How does a small helical protein grip a surface where greasy side chains lie among charges and exposed backbone? That is the problem posed by this site on TsaE, a tRNA threonylcarbamoyladenosine biosynthesis protein from the PVC group of bacteria. Covering nonpolar groups is generally favorable, but any polar group that loses its water needs a new partner.

The target sequence is: MTGSYEVSSVEETWALAKTFAATLRPGDVVCLEGDLGAGKTTFTQGLAAALGVKGRVTSPTFCIVQEHAGAQEPVKLLVHMDLYRLKGAGDVEAIGWEDYLARGAVLVVEWPDRAGELVPATAKHIRFEHAPGNEESRKVTFI

The starting design, an 86-residue minibinder, is: GAELVARFRPILDLHINPAVNLFERRLPRESREPAAEALRRAAEVVVNVVADEFGASDDERQRLLEYAMEYVEQQMEEVERRRAAQ

This is the structural model for those sequences.
């Protein structure tokens, strides 16, 4: 999945997330890039729902690492990481990056630059930008 | 003081517990001390993130760190007790 898409509602963001979720396999790393409020959390909610995660995926005030068990095959574990306040790859290793990948988790990572060289070359990158229109309009770019 | 730690205890425990689980998973594969050091480092990362978000003073940060270190030591002992009983 590649290219830029304009969305103007939460439901449209979730629809993109559902399409993207079909491409995921255990051990995939998904890097979410963009400013605060640009749609990353909304997309993560849609992604979790598409993978069958039960329960609420919220915008975590203190989410460093959040495990979401109960996702459906082929992805049984979704892990959401927000690395904004971490200082570098050493901190990211300390919170279990490699262990989660070894367990076959899909990692959904905000502020991936903090992970440095831990981000594999095969990582999937999605850029979120505000777009003209209503307050929920976003441009989502799959790289 | 003590009320600061009590207020933030649920958030600290919530984010430290995944690292405790990692410690437990690493024990069969690694010497205890490298796994324990990794857990302590993870707890320090959690404390620093919480302290930064809260705007904690140096004294407050130190008290949160002391709690977190005591918590991880207790959790490691519990993990080891469970494993010894198997």
């Amino acid at each position: 999945m590649t290219g830029s898409y304009e969305v103007s509602s939460v439901e449209e963001t979730w629809a993109l997330a559902k399409t993207f979720a079909a491409t995921l396999r255990p051990g995939d790393v998904v890097c979410l890039e963009g400013d605060l409020g640009a749609g990353k959390t909304t997309f993560t909610q849609g992604l979790a729902a598409a993978l069958g995660v039960k329960g609420r995926v919220t915008s975590p005030t203190f989410c460093i690492v959040q495990e979401h068990a109960g996702a459906q095959e082929p992805v049984k574990l979704l892990v959401h990481m927000d690395l904004y306040r971490l200082k570098g790859a050493g901190d990211v290793e300390a919170i279990g990056w490699e262990d989660y990948l070894a367990r076959g988790a899909v990692l959904v990572v905000e502020w991936p630059d903090r992970a440095g060289e831990l981000v594999p070359a095969t990582a999937k990158h999605i850029r979120f930008e505000h777009a003209p229109g209503n307050e929920e309009s976003r441009k989502v770019t799959f790289i | 003081g003590a009320e600061l730690v009590a207020r933030f205890r649920p958030i600290l425990d919530l984010h430290i517990n995944p690292a405790v689980n990692l410690f437990e998973r690493r024990l069969p594969r690694e010497s205890r001390e490298p796994a324990a050091e990794a857990l302590r480092r993870a707890a320090e990362v959690v404390v620093n993130v919480v302290a930064d978000e809260f705007g904690a003073s140096d004294d407050e940060r130190q008290r949160l760190l002391e709690y977190a270190m005591e918590y991880v030591e207790q959790q490691m002992e519990e993990v080891e007790r469970r494993r010894a009983a198997q």

All structures and binding outcomes here are computed predictions, with nothing measured at the bench. Each variant makes one change to the parent sequence, meaning the best design so far, and is compared with it.

## Asparagine at position 45

V45N puts a polar amide in place of Val45, which sits on the binder's second helix and rests against the target's Asp91. Can this variant out-bind the parent sequence? No, it is predicted to fall far short.

No reliable bound structure emerges, so there are no new contacts to inspect. Asparagine is close to valine in size, which suggests that nonpolar character or shape matters here. Val45 stays.

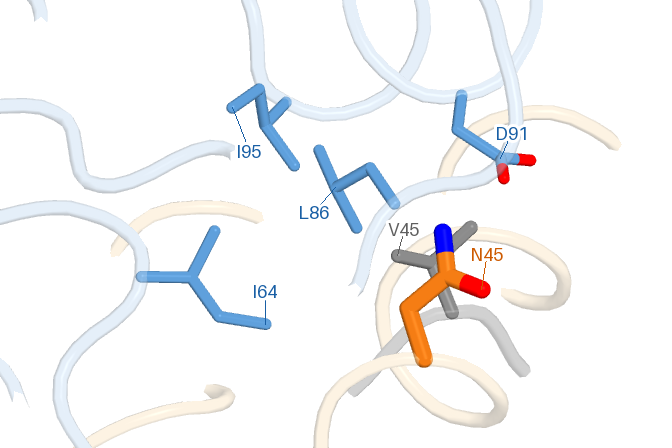
V45N is shown with the old side chain in gray, the new one in orange, and target residues Ile64, Leu86, Asp91 and Ile95 in blue. Each close-up shows one of several predicted models, with close polar atoms joined by dashes; the text counts only contacts that most of the models share.

## Arginine at position 45

V45R replaces the same valine with a long, positive side chain beside the target's negative Asp91. Would you expect it to loosen the binder's hold? Yes, the predicted hold loosens greatly, and the change is dropped.

The binder cannot be placed with confidence. Any attraction to the aspartate is presumably outweighed by the cost of accommodating arginine.

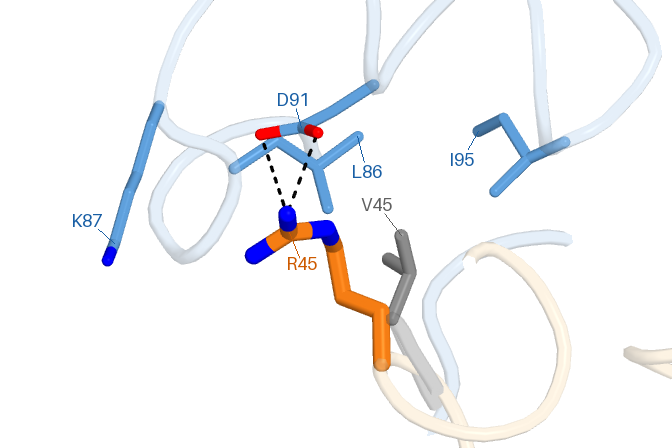
V45R is shown with target residues Leu86, Lys87, Asp91 and Ile95.

## Glutamate at position 49

One turn along the second helix, the binder's Val49 touches the target's Ile64 and Arg85. Does V49E, which brings a negative charge near that arginine, improve affinity? No, predicted affinity drops sharply, so valine remains.

The complex is too uncertain to read. One possibility is that a carboxylate beside nonpolar Ile64 loses water without enough compensation.

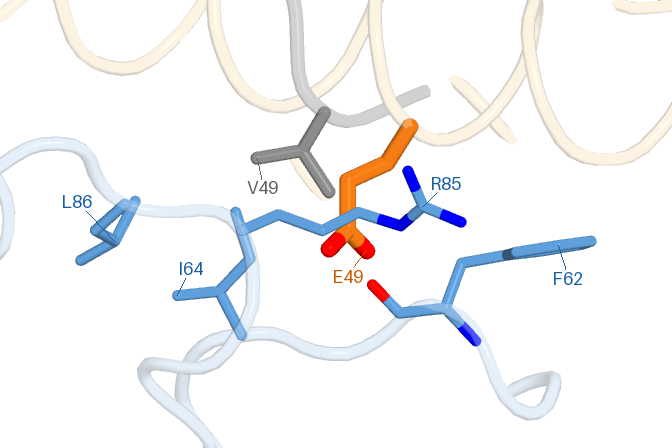
V49E appears alongside the target's Phe62, Ile64, Arg85 and Leu86.

## Asparagine at position 49

V49N substitutes a small, neutral amide for the valine that meets the target's Ile64 and Arg85. How does binding shift, if at all? It shifts downward in the prediction.

Asn49 hydrogen-bonds to the target's Arg85 and lies against both it and Phe62, but the Ile64 contact is gone. Elsewhere, the binder's His15 and Leu22 reach the target's Cys63 and Gly96, respectively. These gains apparently cannot replace valine's nonpolar fit, and the parent sequence stands.

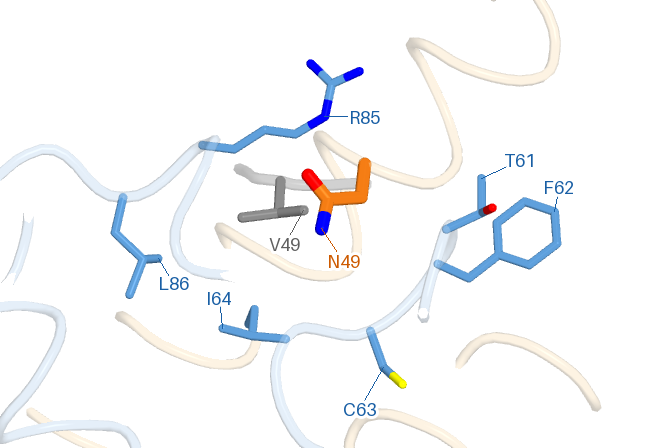
V49N is drawn with target residues including Phe62, Ile64 and Arg85.

## Histidine at position 25

Arg25, on the binder's first helix, forms a salt bridge with the target's Asp99 while lying against the target's Arg103, another positive residue. R25H makes it shorter and mostly neutral. Does this sacrifice binding strength? No, predicted strength improves greatly, and R25H joins the parent sequence.

His25 gives up the salt bridge and still touches Arg103. Relief of charge repulsion is a likely reason for the gain. The wider interface also adjusts: the binder's Asn21 hydrogen-bonds to the target's Glu67, while its Leu22 and Val45 meet the target's Tyr100 and Ile95, respectively.

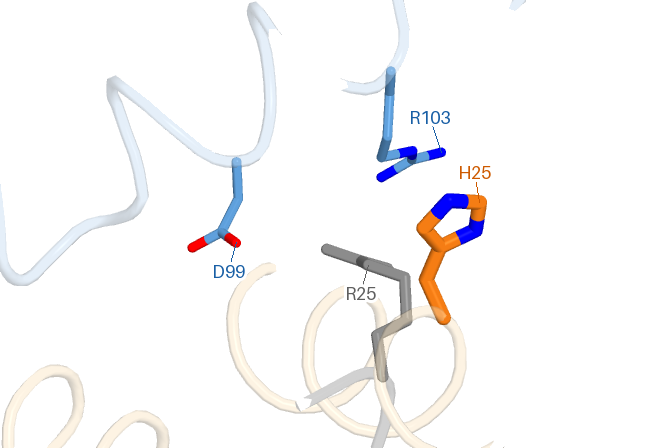
R25H is shown with the target's Asp99 and Arg103.

## Phenylalanine at position 45

The binder's Val45 now touches both Asp91 and Ile95 of the target. V45F keeps the position nonpolar and adds an aromatic ring. Can this variant beat the new parent sequence? No, its predicted binding is far weaker, and it is set aside.

There is no trustworthy arrangement of the two chains. Being nonpolar seems insufficient, perhaps because the ring needs more room than the site offers.

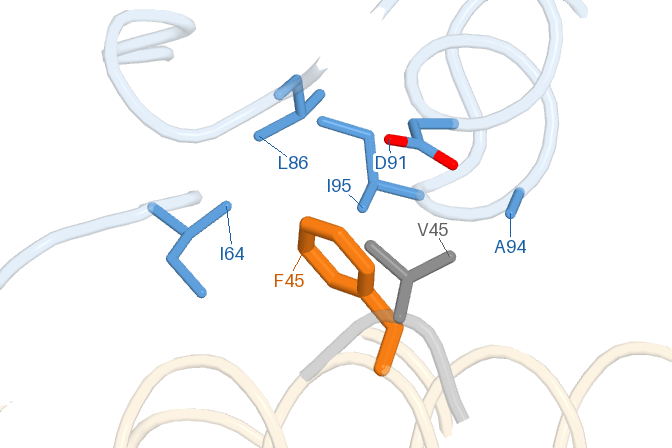
V45F appears with target residues including Asp91, Ala94 and Ile95.

## Methionine at position 49

In the parent sequence, Val49 nestles against the target's Phe62, Ile64 and Arg85. Would you expect V49M, with its longer, flexible nonpolar chain, to loosen the hold? Yes, the modelled hold loosens, so valine is retained.

Met49 keeps the same partners, and the binder's His15 adds a contact with the target's Cys63, so the contacts do not explain the loss. Fixing a flexible chain in place may cost more than seating a compact one.

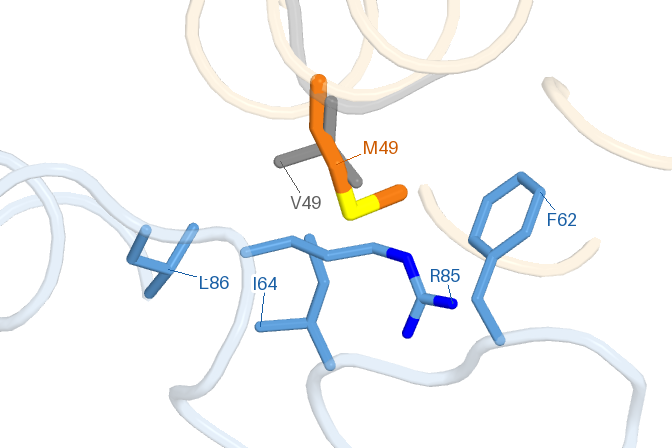
V49M is drawn beside the target's Phe62, Ile64, Arg85 and Leu86.

## Glutamine at position 11

Ile11, on the binder's first helix, only grazes the target's Phe62 in this parent sequence. Can you tell whether the polar replacement I11Q improves affinity? Predicted affinity holds about steady, and Ile11 stays.

Gln11 hydrogen-bonds to the target's Thr61, and the binder's His15 picks up the target's Cys63. The new hydrogen bond may be worth little more than the bonds to water it replaces.

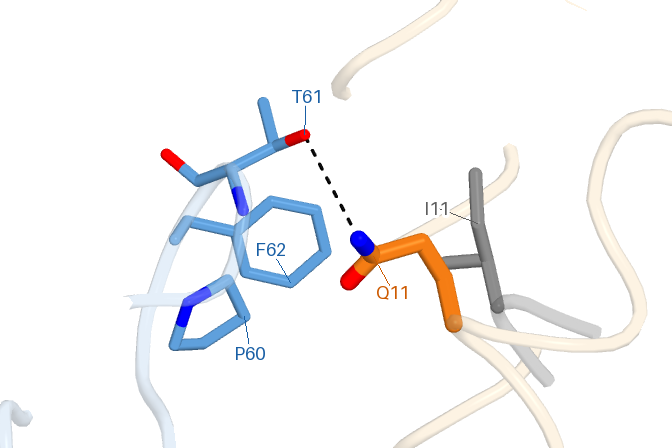
I11Q is shown with target residues Pro60, Thr61 and Phe62.

## Arginine at position 49

V49R puts a large cation where the binder's valine meets the target's Phe62, Ile64 and Arg85. Which way does binding move, if it moves? Predicted binding shifts steeply downward, and the change is discarded.

No dependable complex is available to show why. Crowding and repulsion from Arg85 are plausible, although glutamate's similar result suggests that either charge is unwelcome.

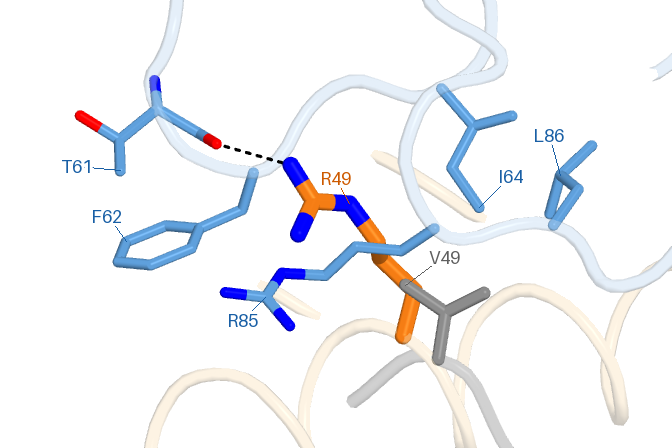
V49R appears with target residues including Phe62, Ile64 and Arg85.

## Arginine at position 45, with His25

V45R now enters a parent sequence carrying His25, in which Val45 contacts the target's Asp91 and Ile95. Does it sacrifice binding strength in this setting? Yes, a great deal of predicted strength is lost, and Val45 is kept.

The binder's placement is again uncertain. The improvement at position 25 does not appear to make arginine any easier to fit here.

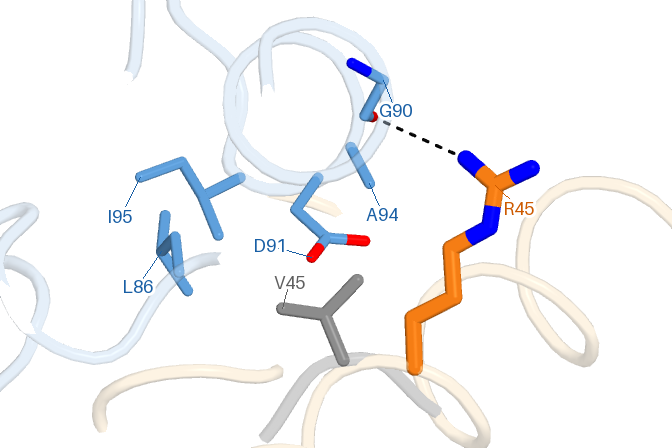
V45R is drawn with target residues including Asp91, Ala94 and Ile95.

## Asparagine at position 15

His15, on the binder's first helix, leans on the target's Phe62 and Ile64 and hydrogen-bonds to the backbone of Phe62. H15N trades its ring for a smaller amide. Can this variant out-bind the parent sequence? Yes, it is predicted to, and H15N is carried forward with R25H.

Asn15 hydrogen-bonds to the backbone of both Phe62 and Ile64 and still rests on Ile64. An amide can donate and accept hydrogen bonds at once, which probably suits this loop. Meanwhile, the binder's Leu14 gains contact with the target's Cys63, and its Val45 loses the target's Ile95.

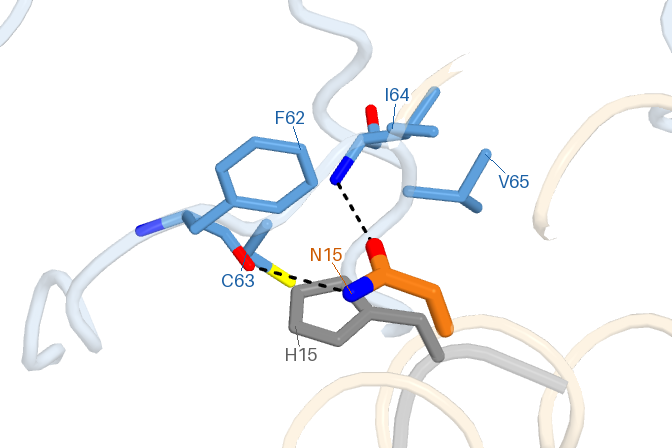
H15N is shown beside the target's Phe62, Cys63, Ile64 and Val65.

## Tyrosine at position 14

L14Y places a hydroxyl-bearing ring on the binder's first helix, where Leu14 touches the target's Cys63. Would you expect a looser hold? No, the computed hold is essentially unchanged, and Leu14 remains.

Tyr14 keeps the Cys63 contact, reaches the target's Pro60 and hydrogen-bonds to its Gln66. The added contacts bring no evident benefit, perhaps because ordering and dehydrating the side chain offsets them.

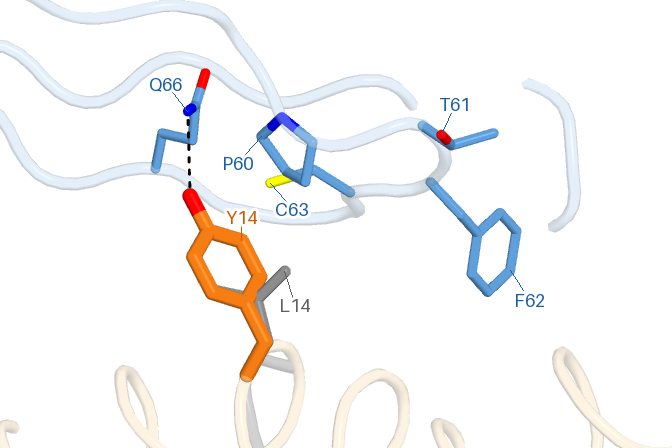
L14Y appears with target residues including Pro60, Cys63 and Gln66.

## Lysine at position 14

L14K swaps the same leucine, next to the target's Cys63, for a positively charged residue. Does affinity improve? No, predicted affinity is about level, so the parent sequence stands.

Lys14 still lies against Cys63. Its hydrocarbon stem may stand in for leucine while its charged tip stays in water.

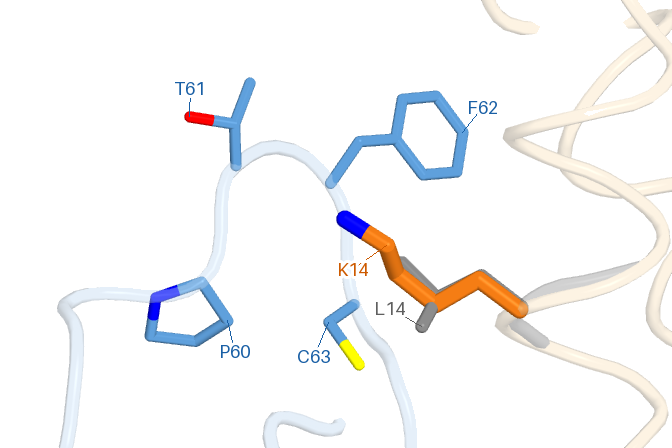
L14K is drawn with the target's Pro60, Thr61, Phe62 and Cys63.

## Arginine at position 45, with Asn15 and His25

With Asn15 and His25 in the binder, Val45 rests on the target's Asp91 alone. How does V45R shift binding here, if at all? Predicted binding shifts far downward, and valine stays.

This time the contacts can be read: Arg45 touches the target's Asp91 and Ala94 and forms a salt bridge with Asp91. They do not account for the loss, but the result suggests that a charge pair cannot make up for a compact nonpolar fit.

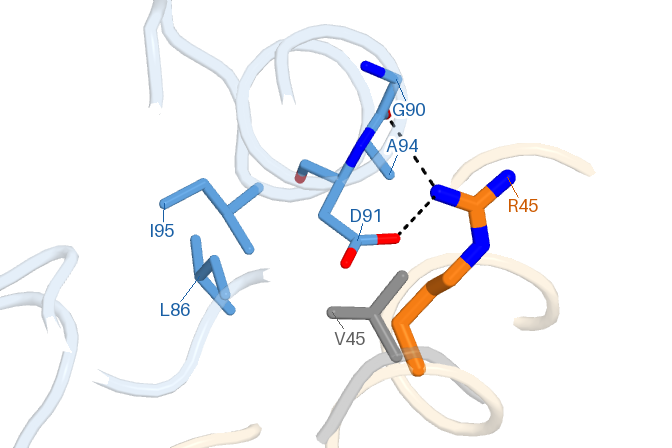
V45R is shown among target residues Leu86, Gly90, Asp91, Ala94 and Ile95.

## Tryptophan at position 50

Val50, on the binder's second helix, sits against the target's Phe62. Does V50W, which offers that ring a large aromatic neighbor, sacrifice binding strength? Yes, modelled strength falls, and the change is not kept.

Trp50 touches Phe62 and gains no other partner. The contacts leave the cause open, though the extra bulk may disturb the fit around the ring.

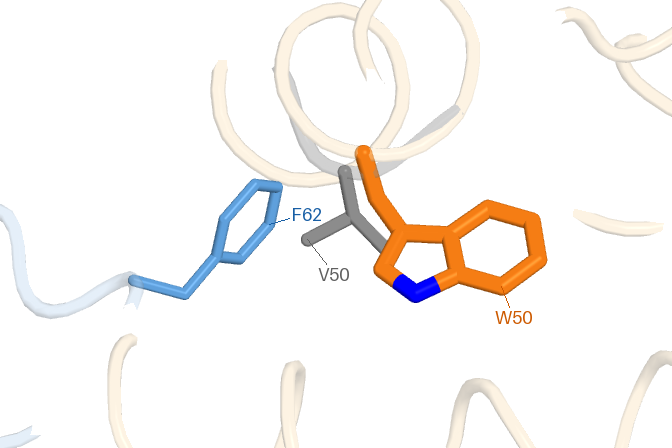
V50W appears beside the target's Phe62.

## Glutamine at position 53

Glu53, also on the binder's second helix, touches the target's Phe62 and forms a salt bridge with its Arg85. E53Q removes the charge while preserving the shape. Can it out-bind the parent sequence? No, the two roughly tie in the prediction, and Glu53 stays.

Gln53 keeps the Phe62 contact and hydrogen-bonds to Arg85, so a neutral polar partner seems sufficient.

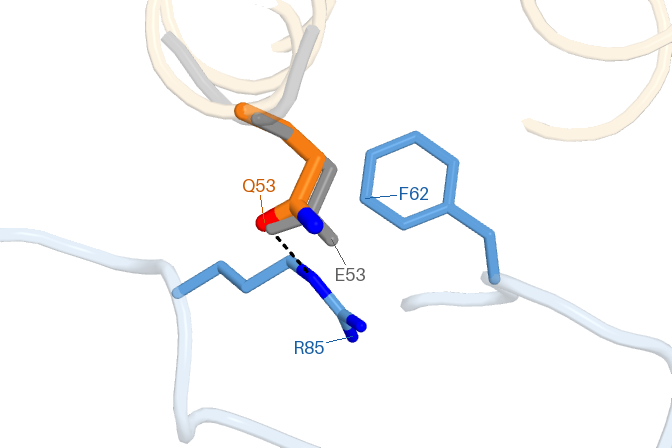
E53Q is drawn with the target's Phe62 and Arg85.

## Glutamine at position 14

L14Q puts a neutral amide where the binder's Leu14 meets the target's Cys63. Would you expect this to loosen the hold? No, the predicted hold is much the same, and the parent sequence is retained.

Gln14 only brushes Cys63, which suggests that this contact contributes little.

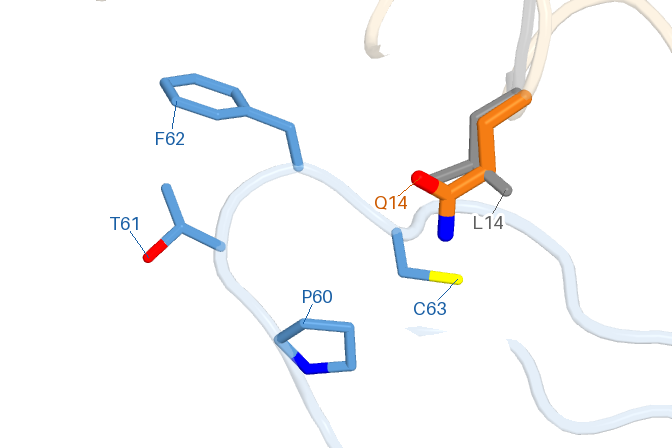
L14Q is shown with target residues Pro60, Thr61, Phe62 and Cys63.

## Serine at position 42

Ala42, on the binder's second helix, makes glancing contact with the target's Ala94. Does adding a hydroxyl through A42S improve affinity? No, computed affinity is about steady, so Ala42 remains.

Ser42 hydrogen-bonds to the backbone of Ala94, probably in a nearly even exchange for bonds to water.

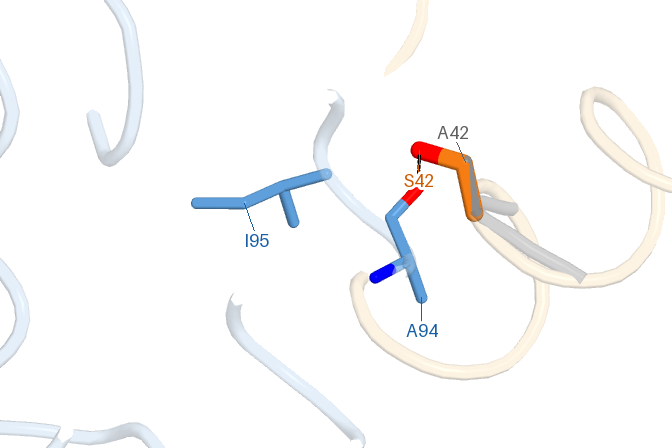
A42S appears with the target's Ala94 and Ile95.

## What the target asks of a binder

The best design carries H15N and R25H. It is predicted to bind far better than the start, and its interface is modelled with confidence.

Its sequence is: GAELVARFRPILDLNINPAVNLFEHRLPRESREPAAEALRRAAEVVVNVVADEFGASDDERQRLLEYAMEYVEQQMEEVERRRAAQ

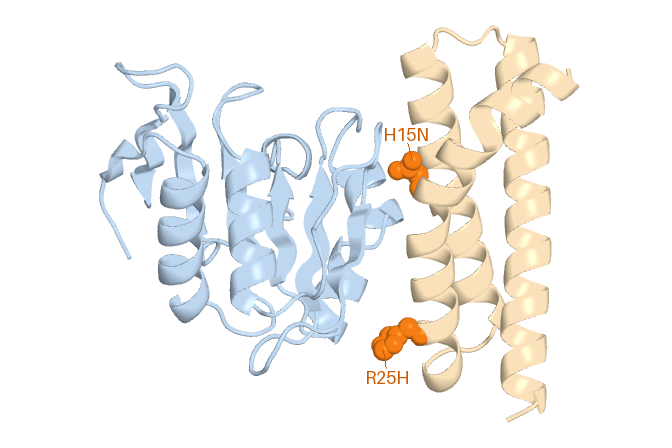
The whole final complex shows the target in pale blue and the binder in pale orange, with the side chains from H15N and R25H as orange spheres.

The predictions favor compact nonpolar side chains on the binder's second helix: Val45 against the target's Asp91, Val49 against its Phe62, Ile64 and Arg85, and Val50 against its Phe62. They disfavor added bulk at all three positions, and polar or charged replacements at 45 and 49, even when an opposite charge lies nearby.

On the first helix, they favor a small amide at position 15 to pair with the target's loop backbone, and a mostly neutral histidine over arginine at position 25, beside the target's Arg103. In the final model, the binder's Pro18, Asn21, Leu22, Arg26, Arg41 and Phe54 also meet the target, but no variant tests their importance.

Binder positions 11, 14, 42 and 53 tolerate the replacements tried, and new hydrogen bonds there bring no clear predicted gain. Overall, the predictions favor keeping the valines, matching the exposed backbone of the target's Phe62 and Ile64, and avoiding a positive charge next to its Arg103.